# Nanobody substitutions against a cupin domain protein

A phenylalanine on a strand of the target, a cupin type-2 domain-containing protein, met side chains from all three binding loops (CDRs) of the starting nanobody. Every structure and binding effect described here came from computation, and none from measurement.

Target: MSAASALPSPESTTPPQILLGHKFAPAYSYPSPNVPGKSLVALVVDYEPGAKTPPHRHGSTFVVAYVLSGAVRSQVNDEEVKVYHAGESWSEAPGVYHNVSENASATEPAKFIATFLVDSDYKELVTFDCEACKIAKDVLSVEGKKNQLEG

Starting nanobody: QVQLQESGGGLVQAGGSLRLSCAKSGRSLFLLLMGWFRQAPGKEREFVAAIITLFGITNYADSVKGRFTILRDKGMNTAYLQMNSLEPEDTAVYYCAAARGFDSTTFKAEFWGQGTQVTVSS

Predicted structure:
């Protein structure tokens, strides 16, 4: 019996900690034929109870979010903090700061779809304002010099 | 279906550099999580690097921090592993791995490449 020669395949590693309590799945990606050079890209986001996304920006991207289930607390710039329920939506103009994005419930999950109108040559849709997020953004440099600062 | 193909492996002297590429083919949906694993003879497959493609968030094994860089192209069809300051201990088969989505507990690869050999001679 040769069972001793079969190594189990590693299935996973620990995901980065700044997105705790999140599940992300791609929903769609389509080039827009009537707005050349732009695409509609969408993600489904599942928030476990109490989950939060750190404050962030979407650069030059226009974002529309639509709540599928549960309740999401959201604040763009200094606007009123609001809670959005299933069937409700909000938008984020290019350049705004998404100050609060979180599950409004400590006990129930929430789910929403975010659609991005973005340049078709995009490399990222979210830029975080924290030092860890800055370091990760810098690691994507082709020069590679800033990767050594993570180490 | 989605298929991953690695390229860029080969023989290199210690201190040298290589760039591995992982090309996605198949369906057009993008992959939110891409990464690299490696397996040396007689060892278990180990994590090397990963990227959450749309957020630009990277994670590296301690043994490669500062020497390896994971990169991606626009449109998210190709990931790269730039390997600098290579050491004989980096000799392994390198596997590209990816997933459409992820959750906070695991990088559970849905797709694996066939592997590319990297050999670092002293």
């Amino acid at each position: 019996m040769s069972a001793a020669s079969a190594l189990p395949s590693p299935e996973s590693t620990t995901p980065p900690q700044i997105l705790l309590g999140h599940k992300f799945a791609p929903a769609y990606s389509y080039p827009s034929p009537n707005v050349p050079g732009k695409s509609l890209v969408a993600l489904v986001v599942d928030y476990e109870p109490g989950a939060k996304t750190p404050p962030h920006r979407h650069g030059s991207t226009f974002v529309v979010a639509y709540v599928l289930s549960g309740a999401v607390r959201s604040q763009v710039n200094d606007e009123e903090v609001k809670v959005y329920h299933a069937g409700e939506s909000w938008s984020e103009a290019p350049g705004v700061y998404h100050n609060v994005s979180e599950n409004a419930s400590a006990t129930e999950p929430a789910k929403f779809i975010a659609t991005f109108l973005v340049d078709s040559d995009y490399k990222e849709l979210v830029t975080f304002d924290c030092e860890a997020c800055k370091i990760a953004k810098d690691v994507l440099s082709v020069e590679g010099k800033k990767n050594q600062l993570e180490g | 279906q989605v298929q991953l193909q690695e390229s860029g492996g080969g023989l290199v002297q210690a201190g040298g550099s290589l760039r591995l590429s992982c090309a996605k083919s198949g369906r057009s949906l993008f992959l939110l999580l891409m990464g690299w694993f490696r397996q040396a003879p007689g060892k278990e497959r180990e994590f090397v690097a990963a990227i959450i493609t749309l957020f630009g968030i990277t994670n590296y094994a301690d043994s490669v921090k500062g020497r390896f860089t994971i990169l991606r192209d626009k449109g998210m069809n190709t990931a790269y592993l730039q390997m600098n300051s290579l050491e004989p201990e980096d000799t392994a088969v390198y596997y590209c791995a990816a997933a459409r989505g992820f959750d906070s507990t695991t990088f559970k690869a849905e797709f694996w490449g066939q592997g590319t050999q990297v050999t670092v001679s002293s």

Numbering runs sequentially along each chain, without an antibody scheme. That phenylalanine, target F24, lay against binder L32, F55 and F102. Each round made substitutions in the current lead and was compared with it.

## Round 1: I52L and T105R

In a word, predicted binding with I52L and T105R was better. In CDR2, I52 had rested on target P16, whereas leucine only grazed target L19. In CDR3, T105 had lacked a lasting contact, and arginine reached target E48 to form a salt bridge. That charge pair seemed the likelier source of the gain, although both substitutions came together and the pose shifted. This variant became the current lead.

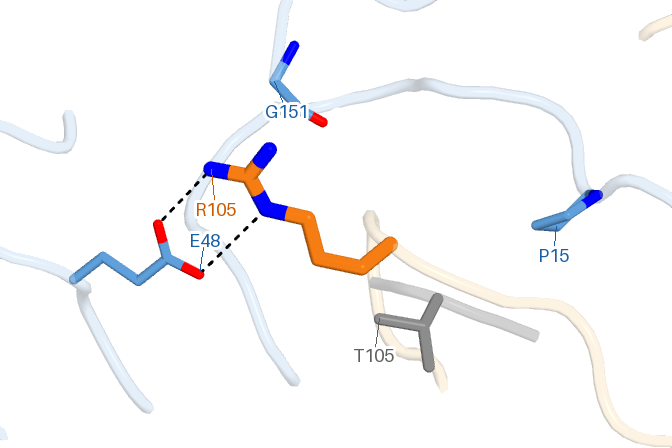
T105R near target P15, E48 and G151, with the old side chain gray, the new one orange and target residues blue. The close-ups each come from a single predicted structure, whose polar contacts are dashed; the description keeps to bonds found in a majority of the models.

## Round 2: F55Y and R105P

The F55Y and R105P variant was predicted to be a far weaker binder than the current lead. Tyrosine in CDR2 kept the phenylalanine's contacts with target F24, V126 and F128, but brought a hydroxyl to a nonpolar patch. Proline gave up the E48 salt bridge and only brushed target T13 to P15. Nearby, binder D103 lost its salt bridge to target K23 and binder S104 its hold on target L20 and G21, suggesting that proline had distorted CDR3. Neither substitution was kept.

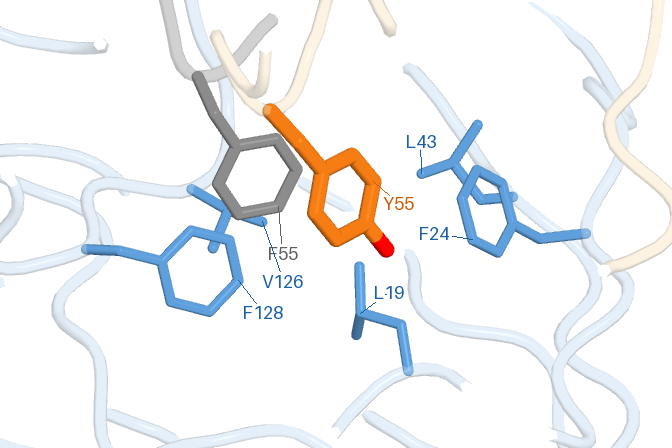
F55Y among target L19, F24, L43, V126 and F128.

## Round 3: F30M and L54Y

The computed call for F30M and L54Y was that binding went up. Methionine in CDR1 covered the same target residues as phenylalanine had: P26, V41 and L43. In CDR2, tyrosine retained the leucine's contacts with target Y122 and L125 and its backbone hydrogen bonds to L125 and V126, while extending over K123 and E124. The broader ring may have suited this target loop, though its effect was not isolated. Both substitutions entered the current lead.

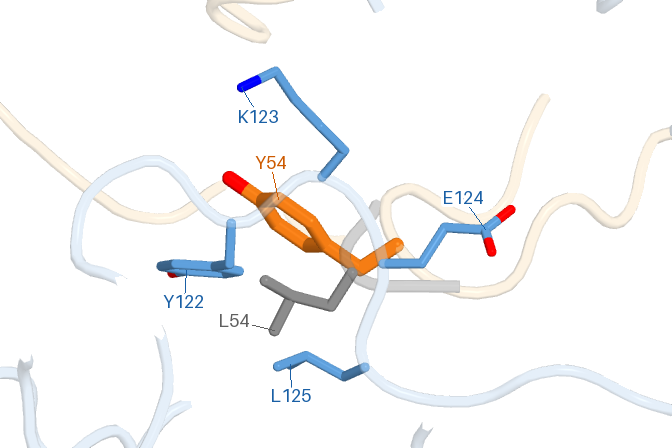
L54Y beside target Y122, K123, E124 and L125.

## Round 4: Y54H and G101K

For Y54H and G101K, the model expected binding to fall. Histidine added a hydrogen bond to the backbone of target K123 but no longer lay across K123 and E124 as tyrosine had. In CDR3, G101 had skimmed target F24 to P26, and lysine settled against A25. The smaller ring or the added positive charge could have been responsible. The current lead was unchanged.

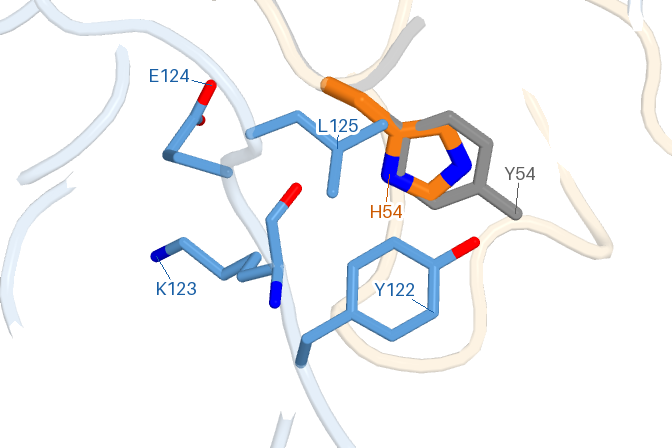
Y54H alongside the target stretch from Y122 to L125.

## Round 5: Y54R and T58L

With Y54R and T58L, the modelled binder might well hold the target less avidly. Arginine hydrogen-bonded to the backbone of target Y122 and K123, but gave up the ring's packing over K123 and E124. Leucine at CDR2 position 58 firmed up a faint contact with target A136, while binder M30 slipped off target V41. As with histidine, polar bonds at 54 apparently did not replace the tyrosine's surface. The variant was dropped.

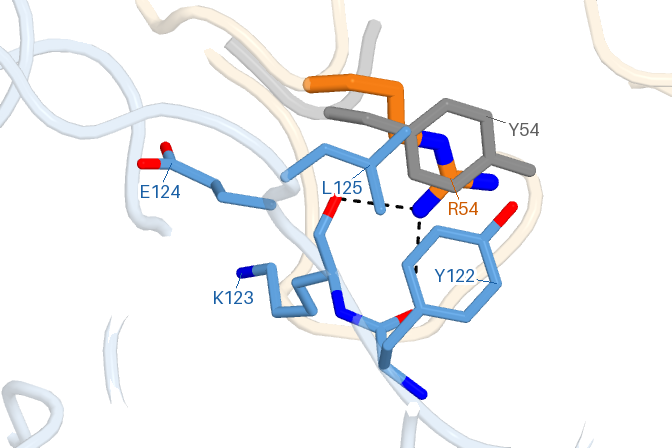
Y54R next to target Y122, K123, E124 and L125.

## Round 6: L32R and I57V

If the binder took on L32R and I57V, its predicted engagement with the target would be severely impaired. The variant could not be placed reliably, so its contacts were unknown. In the current lead, L32 in CDR1 sat against target F24, P26 and L43, and I57 in CDR2 against target F128. Putting a long, charged arginine into a hydrophobic cluster seemed more disruptive than trimming isoleucine by one carbon, but the two were not separated. Both were discarded.

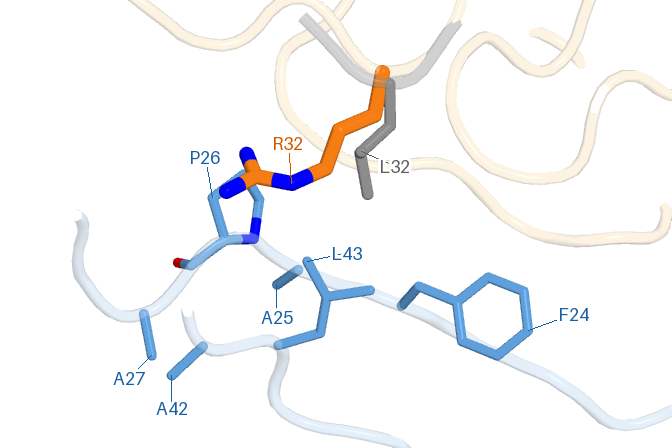
L32R laid onto the earlier design's pose, near target F24, A25, P26 and L43.

## Round 7: M30L and Y54L

The one-word prediction for M30L and Y54L was worse. Leucine at 30 kept target P26 but lost V41 and L43, perhaps because it has less reach than methionine or phenylalanine. Returning 54 to leucine removed the contacts with target K123 and E124 and the backbone bond to V126. Both sites had lost coverage, and the current lead stood.

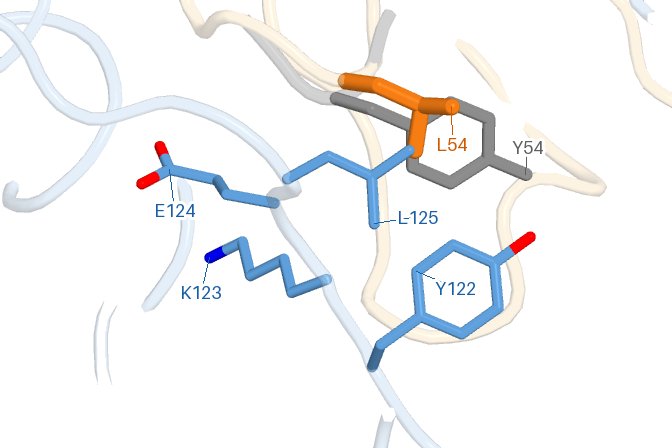
Y54L against the target segment from Y122 to L125.

## Round 8: A50L and R105L

The A50L and R105L variant came out as a weaker predicted binder than the current lead. Position 50 in CDR2 stayed clear of the target with either side chain. Leucine at 105 exchanged the E48 salt bridge for a nonpolar contact with target L20, plausibly a poor trade. The shifted pose also gave binder R72 a salt bridge to target E124, but cost M30 and Y54 some packing. Neither substitution was retained.

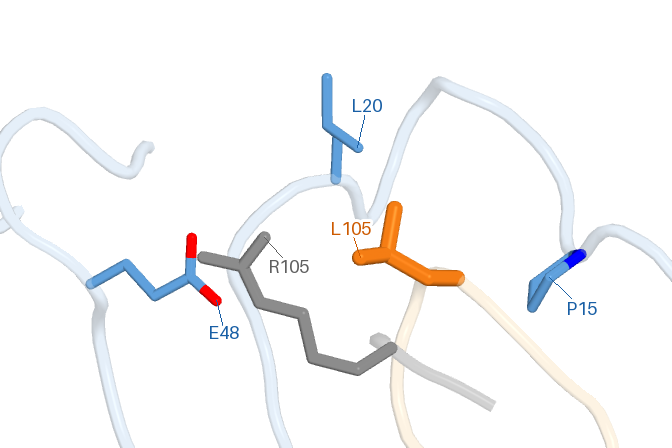
R105L with target P15, L20 and E48.

## Round 9: L33F and I51L

For L33F and I51L, the computed verdict was that binding stayed about flat. Neither CDR1 position 33 nor CDR2 position 51 touched the target consistently, before or after. The pose shifted and added contacts elsewhere, including hydrogen bonds from binder N59 and S104 to the backbone of target T14 and L19, with no clear benefit. These hydrophobic swaps appeared to be tolerated, but were not carried forward.

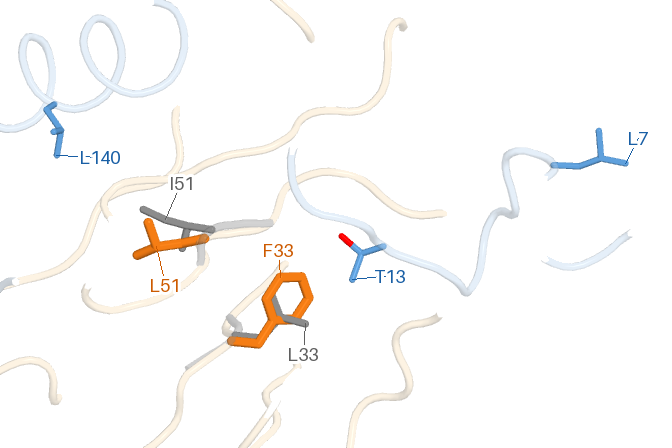
L33F and I51L, shown with target L7, T13 and L140.

## Round 10: M30L and D103I

The model expected binding to fall steeply with M30L and D103I. No trustworthy complex emerged. M30 had covered target P26, V41 and L43, and D103 in CDR3 had formed a salt bridge with target K23, which isoleucine cannot do. Because M30L had still allowed a pose in round 7, suspicion fell mainly on the loss of the aspartate. The current lead remained in place.

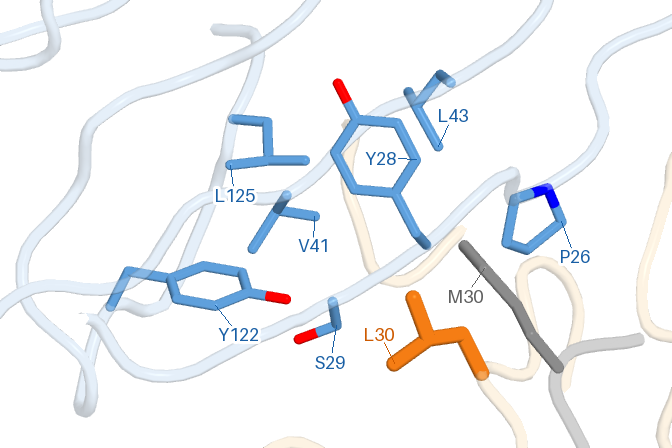
M30L with target P26, V41, L43 and neighboring residues.

## Round 11: L52E and F55M

Carrying L52E and F55M, the binder was predicted to bind much less avidly. In the current lead, L52 had come to rest on target F24, and glutamate lost that contact. F55 had spanned target F24, L43, V126 and F128, whereas methionine kept only F128, and the binder adopted a different pose. This nonpolar patch probably had little to offer a carboxylate and was better filled by a ring. The pair was set aside.

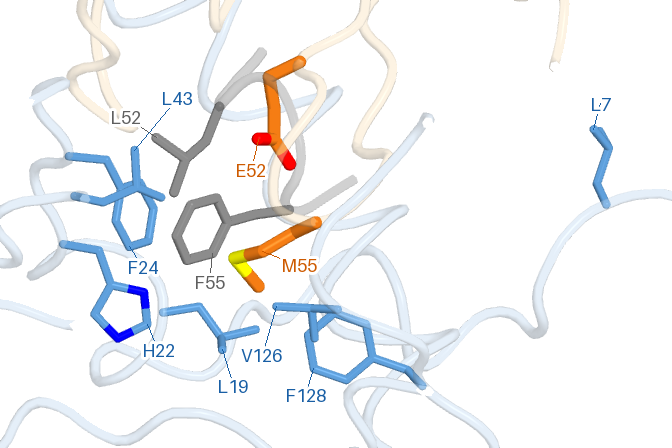
F55M and L52E near target L19, F24, L43, V126 and F128.

## Round 12: F102L and T106I

Taking on F102L and T106I would likely impair engagement greatly, by the model's estimate. Leucine at CDR3 position 102 preserved the packing and backbone hydrogen bond with target F24, but lost target L19. T106, in the same loop, had made no stable contact, and isoleucine merely brushed target P15. The phenyl ring may have been needed to bridge L19 and F24, although T106I could have contributed. Neither went forward.

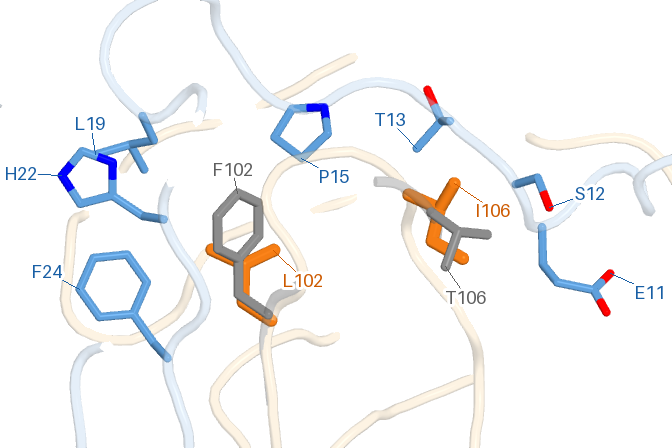
F102L and T106I with target T13, P15, L19, H22 and F24.

## Round 13: L32F and T106W

Summed up briefly, the prediction for L32F and T106W was much worse. Phenylalanine touched the same target residues as L32 had (F24, P26 and L43), and tryptophan turned the uninvolved position 106 into a glancing contact with target V142. The binder, however, sat in a different pose. Added bulk at either site might have displaced it, but the contacts alone did not explain the loss. The current lead was kept.

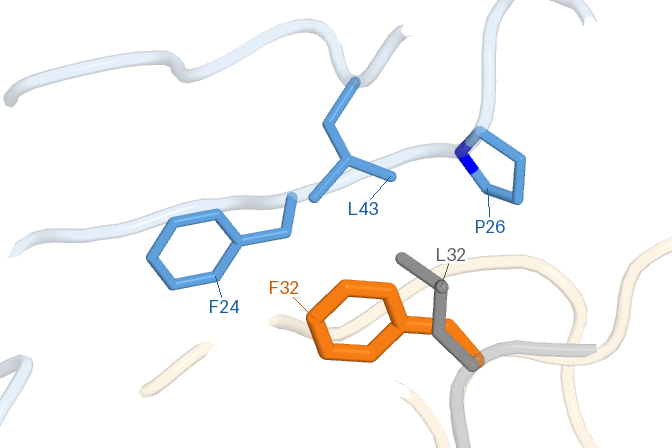
L32F at target F24, P26 and L43, with the old binder laid onto the new pose.

## Round 14: I51L and D103M

The I51L and D103M variant was a far weaker binder than the current lead in the model. Position 51 again stayed off the target. Methionine lost the salt bridge with target K23 and only skimmed H22 and K23, while binder S104 lost a hydrogen bond to the H22 backbone. Since I51L had been tolerated alongside L33F, the missing negative charge was the likelier cause, consistent with round 10. The variant was discarded.

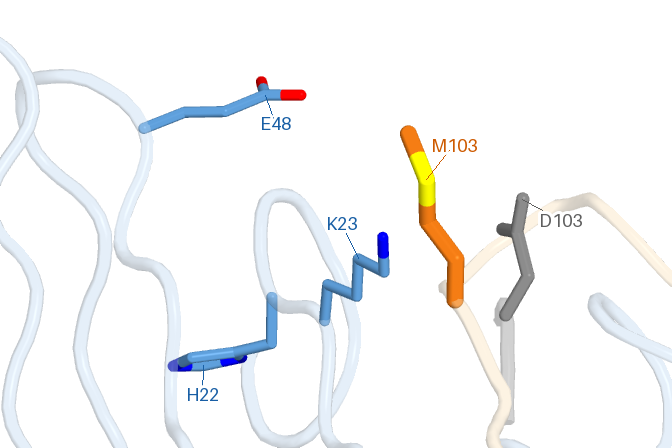
D103M near target H22, K23 and E48, with the old binder laid onto the new pose.

## Round 15: L33I and R105T

The call on L33I and R105T was that predicted binding went down. Position 33 remained out of contact. Restoring the original threonine at 105 removed the salt bridge with target E48 and left only faint contacts with T13 and P15. Proline, leucine and threonine had now each accompanied a decline, supporting the inference that the arginine's charge and reach mattered. R105 stayed, as did L33.

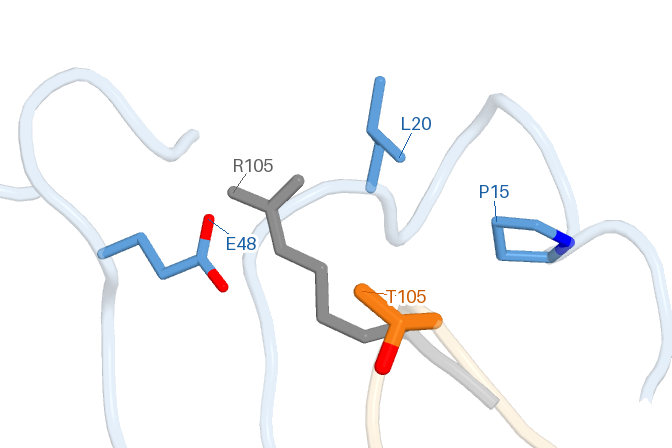
R105T beside target P15, L20 and E48.

## Round 16: N59L and S104P

For N59L and S104P, binding was expected to fall. N59 in CDR2 had no persistent partner in the current lead, and leucine just grazed target K137 and D138. S104 in CDR3 had touched target L20 and hydrogen-bonded to the backbone of G21 and H22. Proline, which has neither a hydroxyl nor a backbone NH, lost those bonds, perhaps explaining why the binder took a different pose. Both substitutions were dropped.

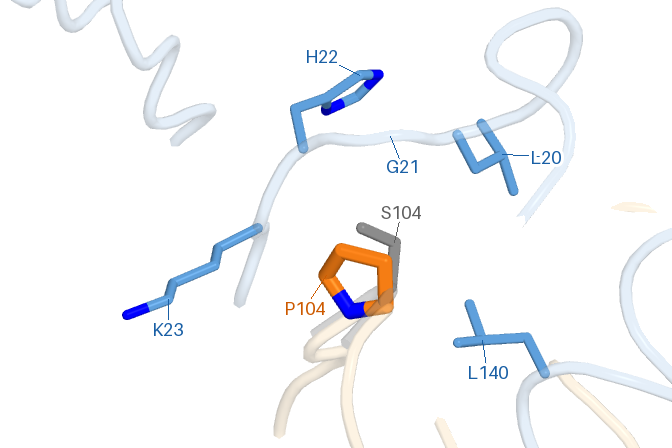
S104P near target L20, G21, H22 and K23, with the old binder laid onto the new pose.

## Round 17: F102Y and S104R

With F102Y and S104R, the binder might well bind far less avidly, according to the model. Tyrosine kept the packing and backbone bond with target F24, but traded L19 for V139 in a different pose. Arginine lost the serine's hydrogen bonds and made only loose contacts around target I18 to H22 and D138. Together with round 16, this suggested that 104 called for a small hydrogen-bonding residue. The current lead was unchanged.

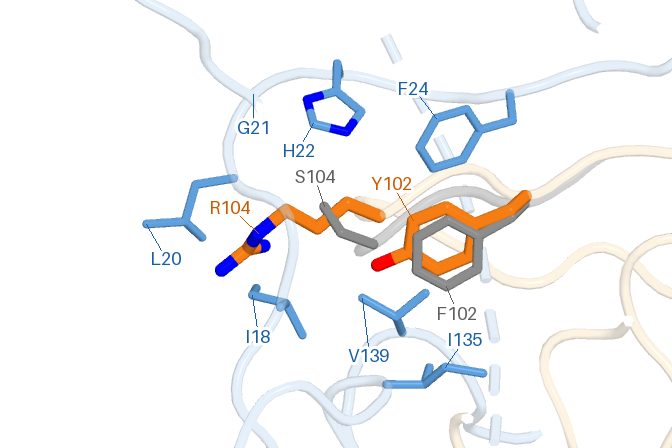
S104R and F102Y near target L20, G21, H22, F24 and V139, with the old binder laid onto the new pose.

## Round 18: T53L and G101E

If the binder took on T53L and G101E, its engagement would likely be enhanced, the model indicated. CDR2 position 53 stayed off the target, while glutamate replaced the glycine's faint contacts with a firmer one to target A25. The pose shifted: binder N59 met target P16, and framework residues R72 and K74 gained a salt bridge to target E124 and a contact with Y122, respectively. Binder Y54 lost target Y122, E124 and its V126 backbone bond. Lysine had also reached A25 in round 4, so that contact alone did not explain the gain. Both substitutions were kept.

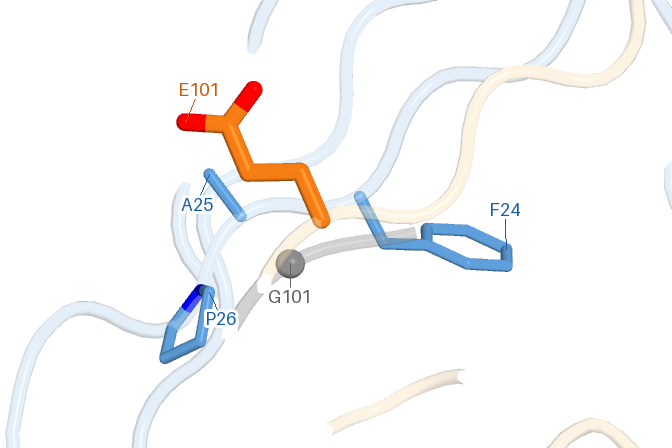
G101E beside target F24, A25 and P26.

## The final design

The round 18 variant was the best overall, carrying F30M, I52L, T53L, L54Y, G101E and T105R. It was predicted to bind far better than the start, with a confidently modelled interface.

Final nanobody: QVQLQESGGGLVQAGGSLRLSCAKSGRSLMLLLMGWFRQAPGKEREFVAAILLYFGITNYADSVKGRFTILRDKGMNTAYLQMNSLEPEDTAVYYCAAAREFDSRTFKAEFWGQGTQVTVSS

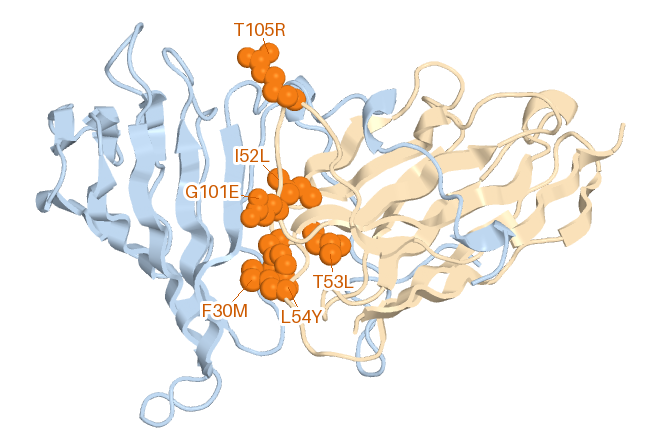
The final complex, with the target pale blue, the binder pale orange and side chains that differ from the start as orange spheres.

## What this target wants

Because substitutions came in pairs, individual preferences remained inferences. The predictions favored a hydrophobic cluster around target F24, P26 and L43, built from binder leucines at 32 and 52, phenylalanines at 55 and 102, and a long nonpolar residue such as methionine at 30. They preferred tyrosine at 54 along the target K123 to L125 loop, with backbone pairing to L125.

In CDR3 they favored precise polar partners: aspartate at 103 for target K23, serine at 104 for the G21 and H22 backbone, and arginine at 105 for E48. Leucine at 53 and glutamate at 101 were favored together, for unclear reasons.

The predictions argued against adding charge to the hydrophobic cluster, resizing its side chains at 32, 55 or 102, or adding hydroxyls to its rings. They also disfavored proline at 104 or 105, bulky hydrophobic residues at 106, and giving up either CDR3 salt bridge.